# A minibinder against a DUF2922 domain-containing protein

The binder covered a largely hydrophobic surface of a DUF2922 domain-containing protein from Alicyclobacillaceae, formed by a helix, the neighbouring strands and two flanking loops. All structures and binding effects described here were computed, and none was measured.

Target sequence, possibly one domain of the protein: MAAKVSLHLMFMTDRNKKVRIAIPNPKQPVDPTAVQNAAQLIVEKGVFDLPQGKIVQALPAEQTQTDTSSVS

Starting sequence of the 82-residue binder: EMARLFALASYFLDAVDSGKEDGDFEGFVERMLEEEPEVFAQVANLALATNMLARGSEEVARKLEPLLERAEEVVRRRRAQQ

Structure prediction before any mutation:
Amino acid sequence: MAAKVSLHLMFMTDRNKKVRIAIPNPKQPVDPTAVQNAAQLIVEKGVFDLPQGKIVQALPAEQTQTDTSSVS
Amino acid sequence: EMARLFALASYFLDAVDSGKEDGDFEGFVERMLEEEPEVFAQVANLALATNMLARGSEEVARKLEPLLERAEEVVRRRRAQQ
Repeated sequence: MAAKVSLHLMFMTDRNKKVRIAIPNPKQPVDPTAVQNAAQLIVEKGVFDLPQGKIVQALPAEQTQTDTSSVS
Repeated sequence: EMARLFALASYFLDAVDSGKEDGDFEGFVERMLEEEPEVFAQVANLALATNMLARGSEEVARKLEPLLERAEEVVRRRRAQQ
């Protein structure tokens, strides 16, 4: 049985707001280097100029697990 | 917003991964660059990040990186014209 997993890339904006970008179904096991590279790609490109501000810093990522079975 | 970005990112990932980059795909890319370059840059960046973490396709990375760069250039030029 496979659980659904979401990896939340966490960021700080230049207005001191936190922003979360969810990556569904990341490869398991999660590669910390790949997570860092993906987060840096988002920060480095600077394309996320959001109402909360521009994403300028990566924060520690968070992983969630959504279990589709209620009996296990 | 984010739901739209994920839907578009999924479309790009599937198109490149399946090898069905055709005229409709290219026309859509050109329209996005013309009409919503900031959104397209976000979509391309999200697609590349998703590929790195969920798919690992070198082909996707190779094909989407230039598109992100094109989008960034368009956005930069439009901001310079304001």

Binder helix 3 lay along the target helix, reaching from the loop around target Phe48 to the loop around target Lys27. Binder helix 1 met the strand at target Ala22, and helix 4 formed salt bridges with target Lys45 and Asp49.

## Binder helix 3 along the target helix

Trial 1 changed binder Ala49, which rested on target Ile42, to Trp, and binder Arg55, which grazed target Lys27, to Tyr. The predicted effect on binding was strongly unfavorable. No reliable bound arrangement emerged. Tryptophan may have been too large for the alanine's space, although losing the arginine could also have been responsible.

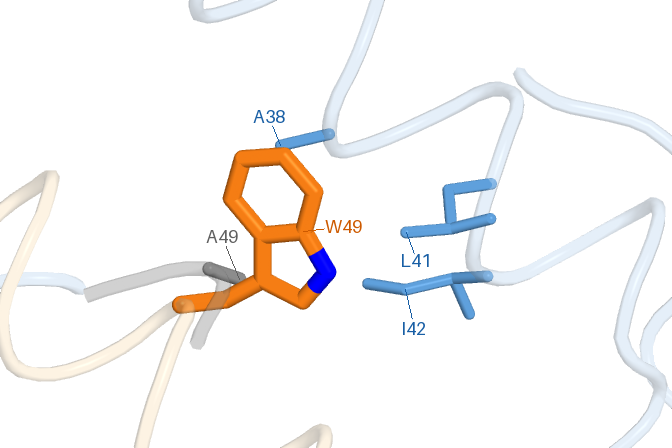
Binder Ala49 (gray) to Trp (orange), with target Ala38, Leu41 and Ile42 in blue. The close-ups each come from a single predicted structure, whose polar contacts are dashed; the text goes by what most predictions agree on, which may be fewer bonds.

Trial 2 changed binder Ala54, in light contact with the target from Pro24 to Lys27, to Phe. The prediction was much worse binding. The binder could not be placed with confidence, suggesting that a rigid, nonpolar ring was hard to accommodate beside this loop.

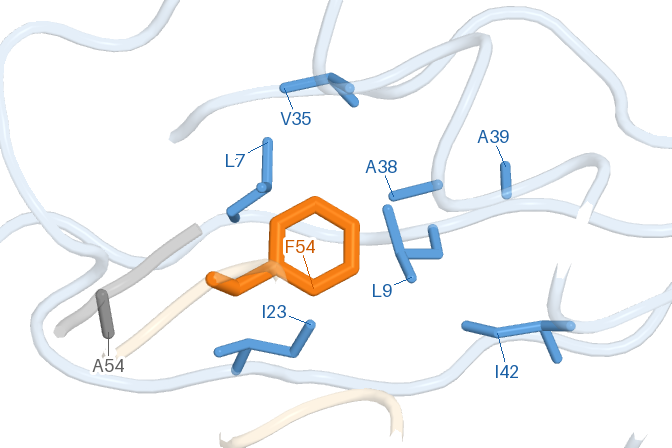
Binder Ala54 to Phe, with target residues including Leu7, Ile23 and Val35.

Trial 3 changed the same Ala54 to Gln, and binder Gly56, a loop residue just reaching target Lys27, to Asp. Applied to the starting design, the pair was about neutral for modelled binding and was not kept. Gln54 hydrogen-bonded to the backbone of target Pro24, while Asp56 made no lasting contact. A flexible polar side chain apparently fitted at position 54.

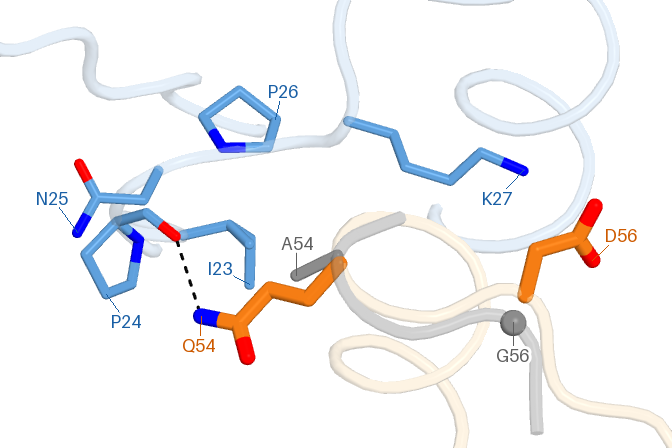
Binder Ala54 to Gln and Gly56 to Asp, with target Ile23 through Lys27.

Trial 4 changed binder Leu48, which lay against target Leu41, to Glu. The variant roughly tied with the start on predicted affinity and was set aside. Glu48 still touched target Leu41, probably through the nonpolar stem of its side chain.

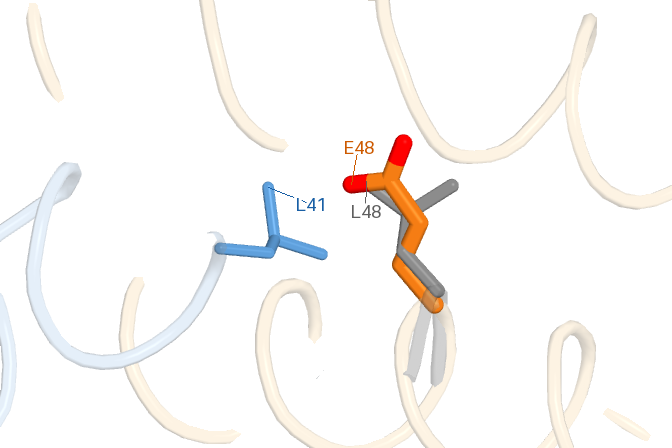
Binder Leu48 to Glu, with target Leu41.

Trial 5 changed binder Asn45, seated among target Ile42, Lys45, Val47 and Phe48, to Trp, and binder Glu69, which had no stable contact, to Gln. The computed interaction was essentially unaffected, and the start was retained. Trp45 reached target Leu41 but left Ile42 and Phe48, and helix 4 lost packing against target Lys45. Gains and losses may have cancelled.

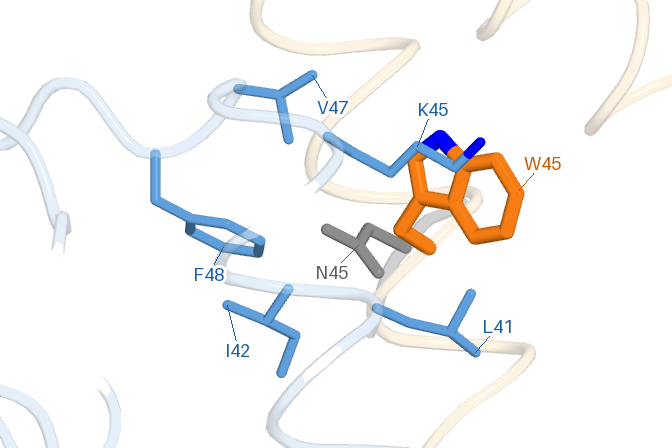
Binder Asn45 to Trp, with target Leu41, Ile42, Lys45, Val47 and Phe48.

Trial 6 changed binder Asn45 to Leu and Leu53 to Ile. Leu53 had occupied a hydrophobic pocket of target Leu7, Leu9, Ile23, Ala34, Val35 and Ala38. The predicted effect was favorable, making this the best design so far. Leu45 added target Leu41 to the asparagine's contacts. Ile53 exchanged target Ala34 for Pro26 and kept a backbone hydrogen bond with target Lys27. Its branching may have suited the pocket better, but the mutations were not separated.

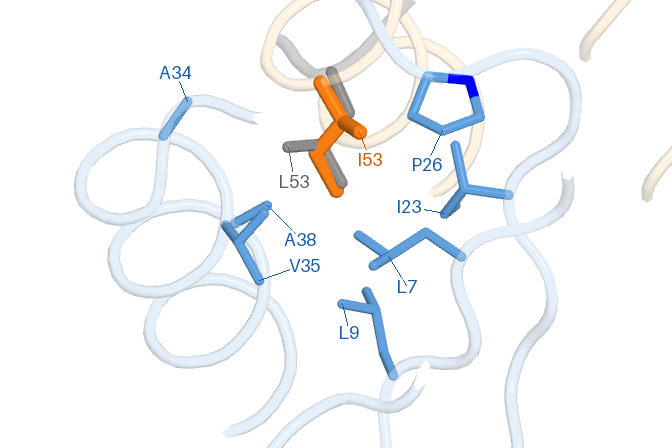
Binder Leu53 to Ile, with target Leu7, Leu9, Ile23, Pro26, Ala34, Val35 and Ala38.

Trial 7 changed binder Met52, which covered target Asn37 and Ala38, to Asn, and the loop-facing binder Ala54 to Tyr. Worse binding was predicted, and both were dropped. Asn52 only brushed the target helix. Tyr54 hydrogen-bonded to the backbone of target Ile23 and Pro24, but binder Ile53 lost its hold on target Pro26 and Lys27. The ring may have gained its contacts at its neighbour's expense.

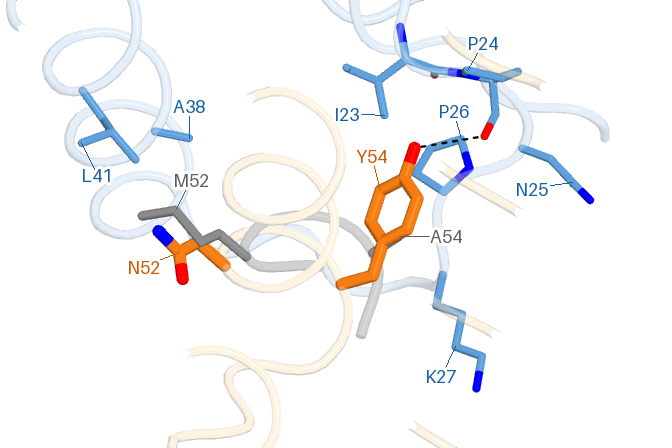
Binder Met52 to Asn and Ala54 to Tyr, with target Ile23 through Lys27, Ala38 and Leu41.

## The target strand and the two flanking loops

Trial 8 changed binder Phe6, which lay on target Ile21 and Ala22, to Glu. Applied to the best design so far, the mutation favored modelled binding and was carried forward. Glu6 stayed against target Ala22 and hydrogen-bonded to its backbone, while binder Met2 settled onto target Ile21, Phe48 and Leu50. The strand's available backbone probably suited a hydrogen-bond acceptor better than a phenyl ring.

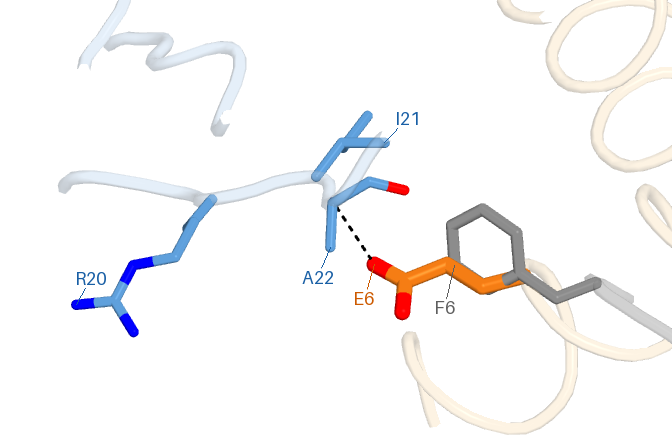
Binder Phe6 to Glu, with target Arg20, Ile21 and Ala22.

Trial 9 returned binder Leu45, in the patch around target Val47, to Asn, and changed binder Glu72, salt-bridged to target Lys45, to Arg. The variant won on predicted affinity and became the best design so far. Despite the like charges, Arg72 hydrogen-bonded to the backbone of target Lys45 and lay against that residue and Val47. Asn45 gave up target Leu41, binder Ala49 gained target Ala38 and Ile42, and binder Arg55 formed a backbone hydrogen bond with target Lys27. These additions plausibly outweighed the lost salt bridge.

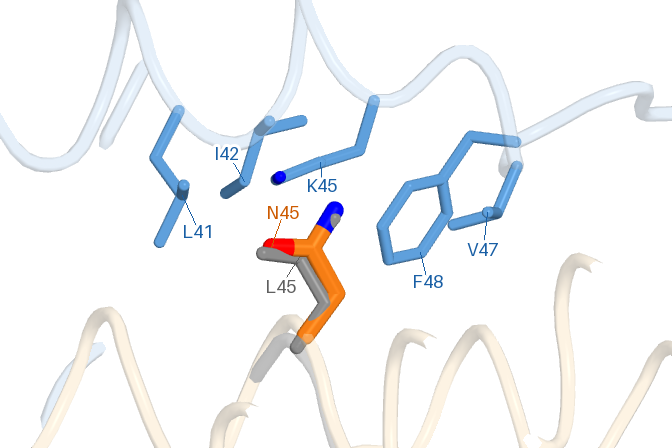
Binder Leu45 to Asn, with target Leu41, Ile42, Lys45, Val47 and Phe48.

Trial 10 changed binder Leu5, which skimmed target Phe48, to Phe, and binder Arg55, now bonded to target Lys27, to His. The computed interaction suffered greatly, and neither was kept. Phe5 only grazed target Leu50, His55 lacked the hydrogen bond, and binder Ala41 and Gln42 lost contacts with target Val47. Either mutation may have unsettled helix 3.

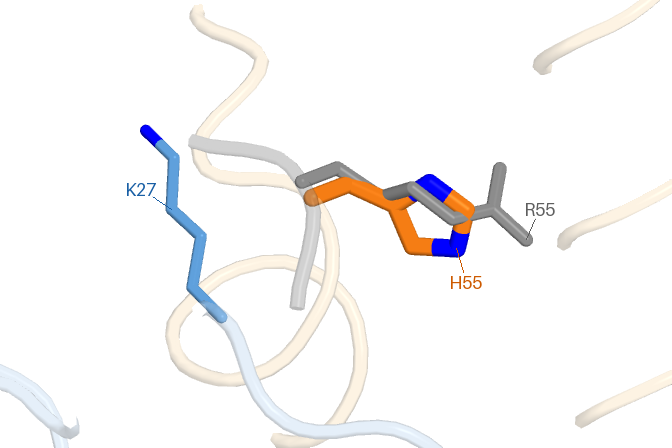
Binder Arg55 to His, with target Lys27.

Trial 11 changed binder Leu48, on target Leu41, to Trp, and binder Arg55, at target Lys27, to Asp. The predicted effect was strongly unfavorable, and the pair was discarded. Both residues touched the same partners as before, but Asp55 made neither the hydrogen bond nor a salt bridge. The missing bond may have mattered, as may the tryptophan's bulk.

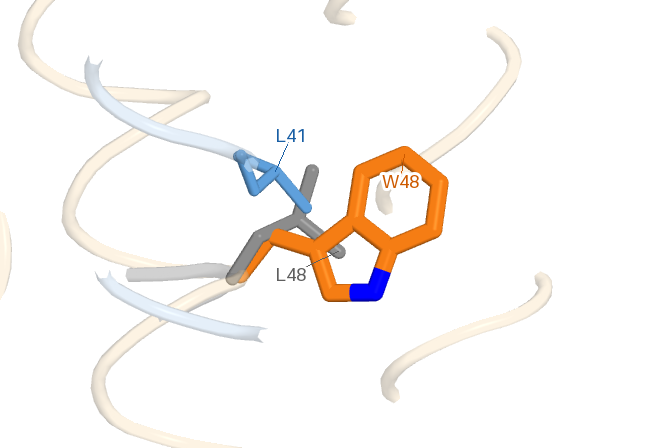
Binder Leu48 to Trp, with target Leu41.

## The target's Lys45 patch and hydrophobic pocket

Trial 12 changed binder Glu30, in helix 2 without a stable target contact, to Lys, and binder Asn45, beside target Val47 and Phe48, to Leu. Little change in binding was predicted, so neither was adopted. Leu45 again reached target Leu41, while binder Ala49 lost target Ala38 and Ile42. This apparently even trade pointed indirectly to Ile53 and Arg72 as the useful mutations in trials 6 and 9.

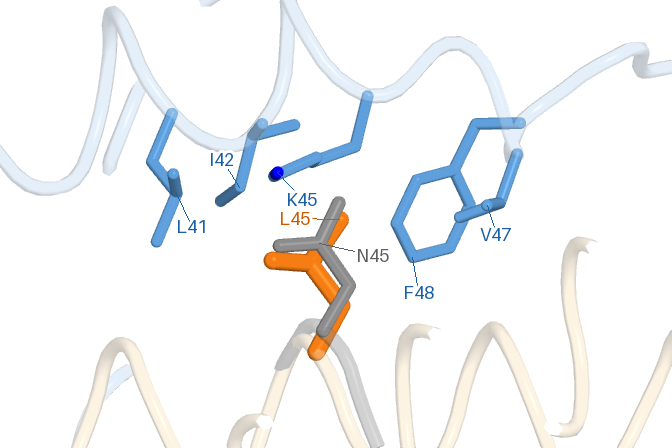
Binder Asn45 to Leu, with target Leu41, Ile42, Lys45, Val47 and Phe48.

Trial 13 changed binder Leu68, which leaned on target Lys45 from helix 4, to His. The mutation disfavored modelled binding and was not retained. His68 added a hydrogen bond to that lysine's backbone, but binder Glu69 lost a salt bridge to the lysine, and binder Asn45 shifted off target Lys45 and Val47. The new bond seemingly did not repay the disturbance around it.

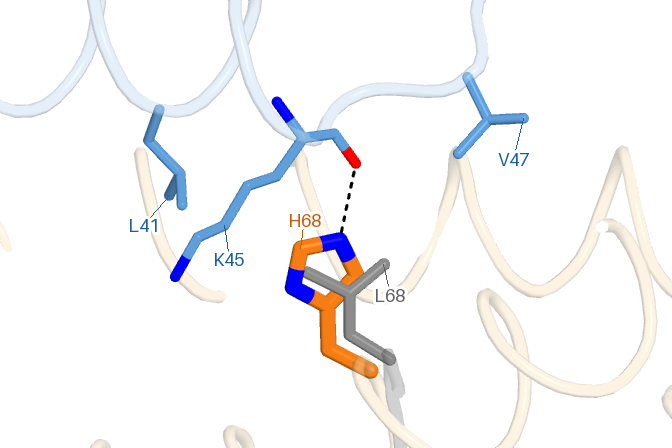
Binder Leu68 to His, with target Leu41, Lys45 and Val47.

Trial 14 changed the pocket-filling binder Ile53 to Val, and binder Arg72, on target Lys45 and Val47, to Gly. Against the best design so far, the variant lost on predicted affinity. Val53 picked up target Ala34 but no longer reached Leu9, Pro26 or Ala38, and Gly72 made no lasting contact. An underfilled pocket and the missing arginine could each have contributed.

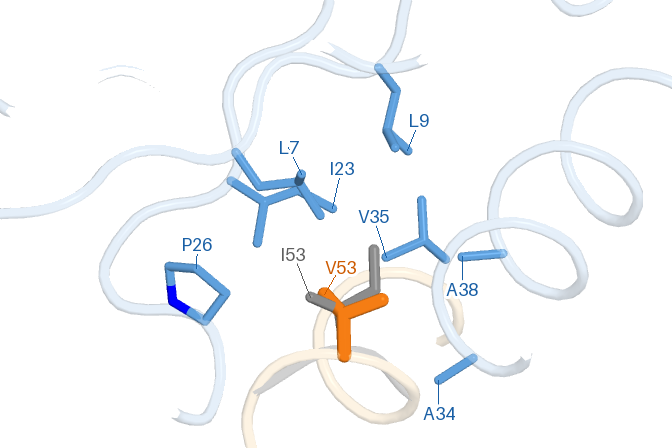
Binder Ile53 to Val, with target Leu7, Leu9, Ile23, Pro26, Ala34, Val35 and Ala38.

Trial 15 changed binder Glu6, bonded to target Ala22, to His, and binder Asn45, in the target's Lys45 patch, to Tyr. The computed interaction suffered severely, and both were dropped. His6 kept the hydrogen bond without the packing, and Tyr45 traded target Ile42 and Phe48 for Leu41. Tryptophan had made the same trade in a neutral variant, so these contacts did not explain the size of the loss.

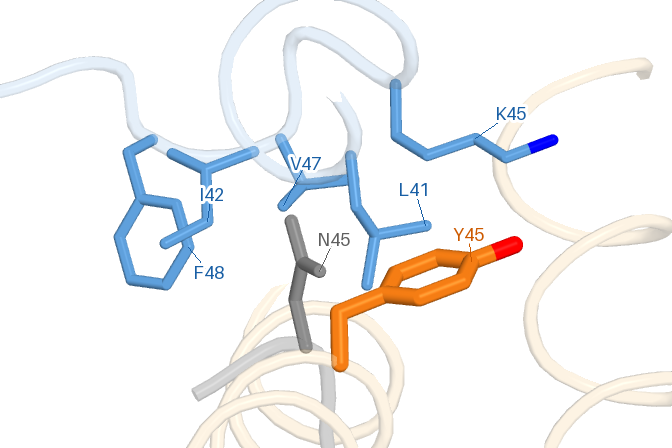
Binder Asn45 to Tyr, with target Leu41, Ile42, Lys45, Val47 and Phe48.

Trial 16 changed binder Ile53, in the pocket, to Lys, and binder Arg55, bonded to target Lys27, to Gln. The predicted effect was strongly unfavorable, and neither was kept. No dependable complex was obtained. Burying a charge among hydrocarbon side chains was probably costly, although the mutation at position 55 may have shared the blame.

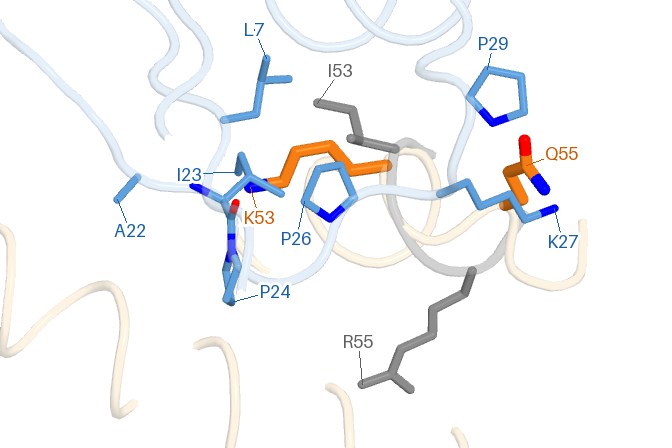
Binder Ile53 to Lys and Arg55 to Gln, laid onto the earlier design's pose, with target residues including Leu7, Ile23, Pro26 and Lys27.

## Contacts around target Val47 and Phe48

Trial 17 changed binder Gln42 to Ile and Ala54 to Leu. Gln42 had touched target Phe48 and hydrogen-bonded to the backbone of target Val47, while Ala54 bordered the opposite loop. The prediction was far worse binding, and the pair was rejected. Ile42 retained only target Phe48. Leu54 pressed against target Ile23, Asn25 and Pro26, and binder Ile53 lost target Pro26 and Lys27, as it had beside Tyr54. Helix 3 probably loosened at both ends.

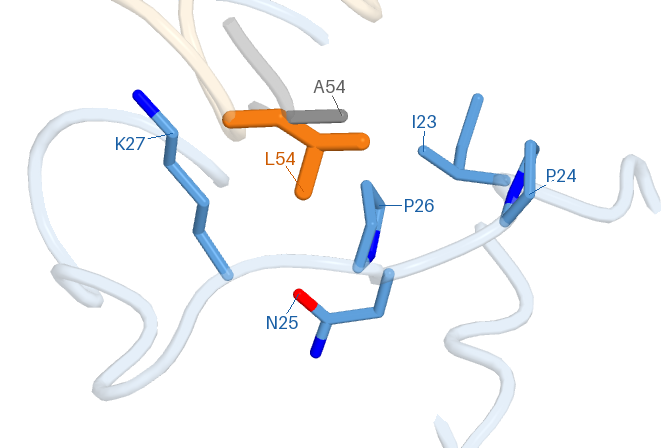
Binder Ala54 to Leu, with target Ile23 through Lys27.

Trial 18 changed binder Leu5, marginally touching target Phe48, to Val, and binder Phe12, with no persistent target contact, to Val. Together they favored modelled binding and were carried forward. Neither valine gained a contact, but binder Met2 returned to target Phe48. Smaller side chains may have let helix 1 settle differently, though the contacts gave no firm explanation.

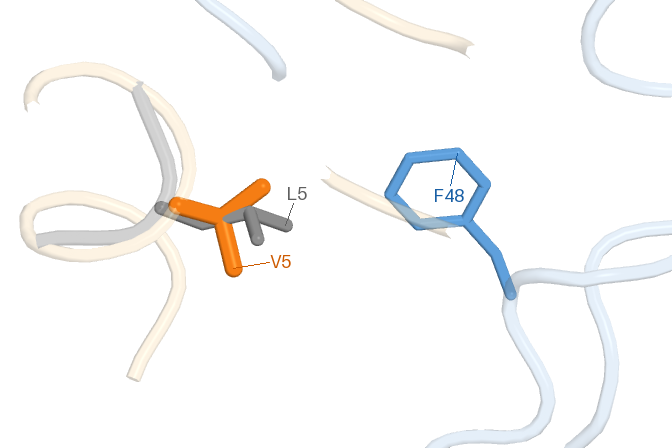
Binder Leu5 to Val, with target Phe48.

Trial 19 changed binder Glu6 to Arg and Arg72 to Gln. The old residues had bonded to the backbone of target Ala22 and Lys45, respectively. The variant lost to the best design so far on predicted affinity. Arg6 scarcely reached target Ala22, while Gln72 kept its hydrogen bond but stopped packing against target Lys45. Binder Arg55 also lost its hydrogen bond and Glu69 its salt bridge, so the cost was probably spread across the interface.

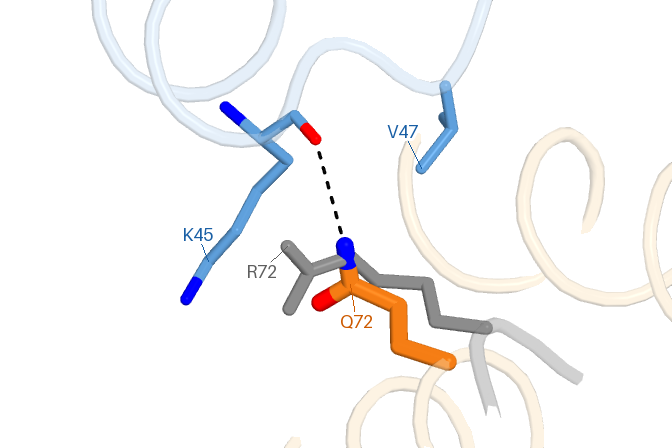
Binder Arg72 to Gln, with target Lys45 and Val47.

## The whole interface

The design from trial 18 was the best overall, with a confidently modelled interface and far better predicted binding than the start. It carried Leu5 to Val, Phe6 to Glu, Phe12 to Val, Leu53 to Ile and Glu72 to Arg.

Final sequence: EMARVEALASYVLDAVDSGKEDGDFEGFVERMLEEEPEVFAQVANLALATNMIARGSEEVARKLEPLLERAREVVRRRRAQQ

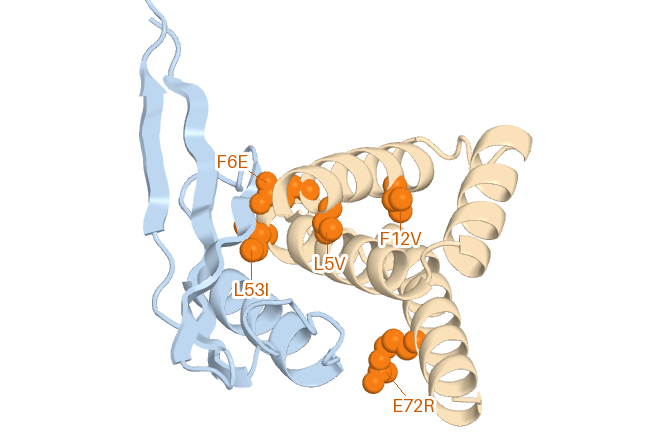
The final complex, with the target pale blue, the binder pale orange and side chains that differ from the start as orange spheres.

The predictions favored a hydrophobic centre bordered by hydrogen bonds to the target backbone. At the centre, binder Ile53 filled the pocket around target Leu7, Ile23 and Val35, while a small Ala49 and a longer Met52 covered the target helix. Around it, the preferred binder residues were Glu6 for target Ala22, Gln42 for target Val47, Arg55 for target Lys27 and Arg72 for target Lys45. Binder Met2 and Leu68 added nonpolar packing, and binder Glu69 and Arg79 paired with target Lys45 and Asp49. Binder position 45 accepted Asn or Leu, position 48 accepted Leu or Glu, and valines at 5 and 12 were favored as a pair.

The predictions disfavored aromatic or bulky nonpolar residues at binder position 54, and histidine at 68. On the less certain evidence of paired mutations, they also argued against a large residue at 49, a shorter or charged one at 53, and replacing Gln42 or Arg55. An added hydrogen bond was not enough to improve predicted binding when neighbouring residues lost their own hold on the target.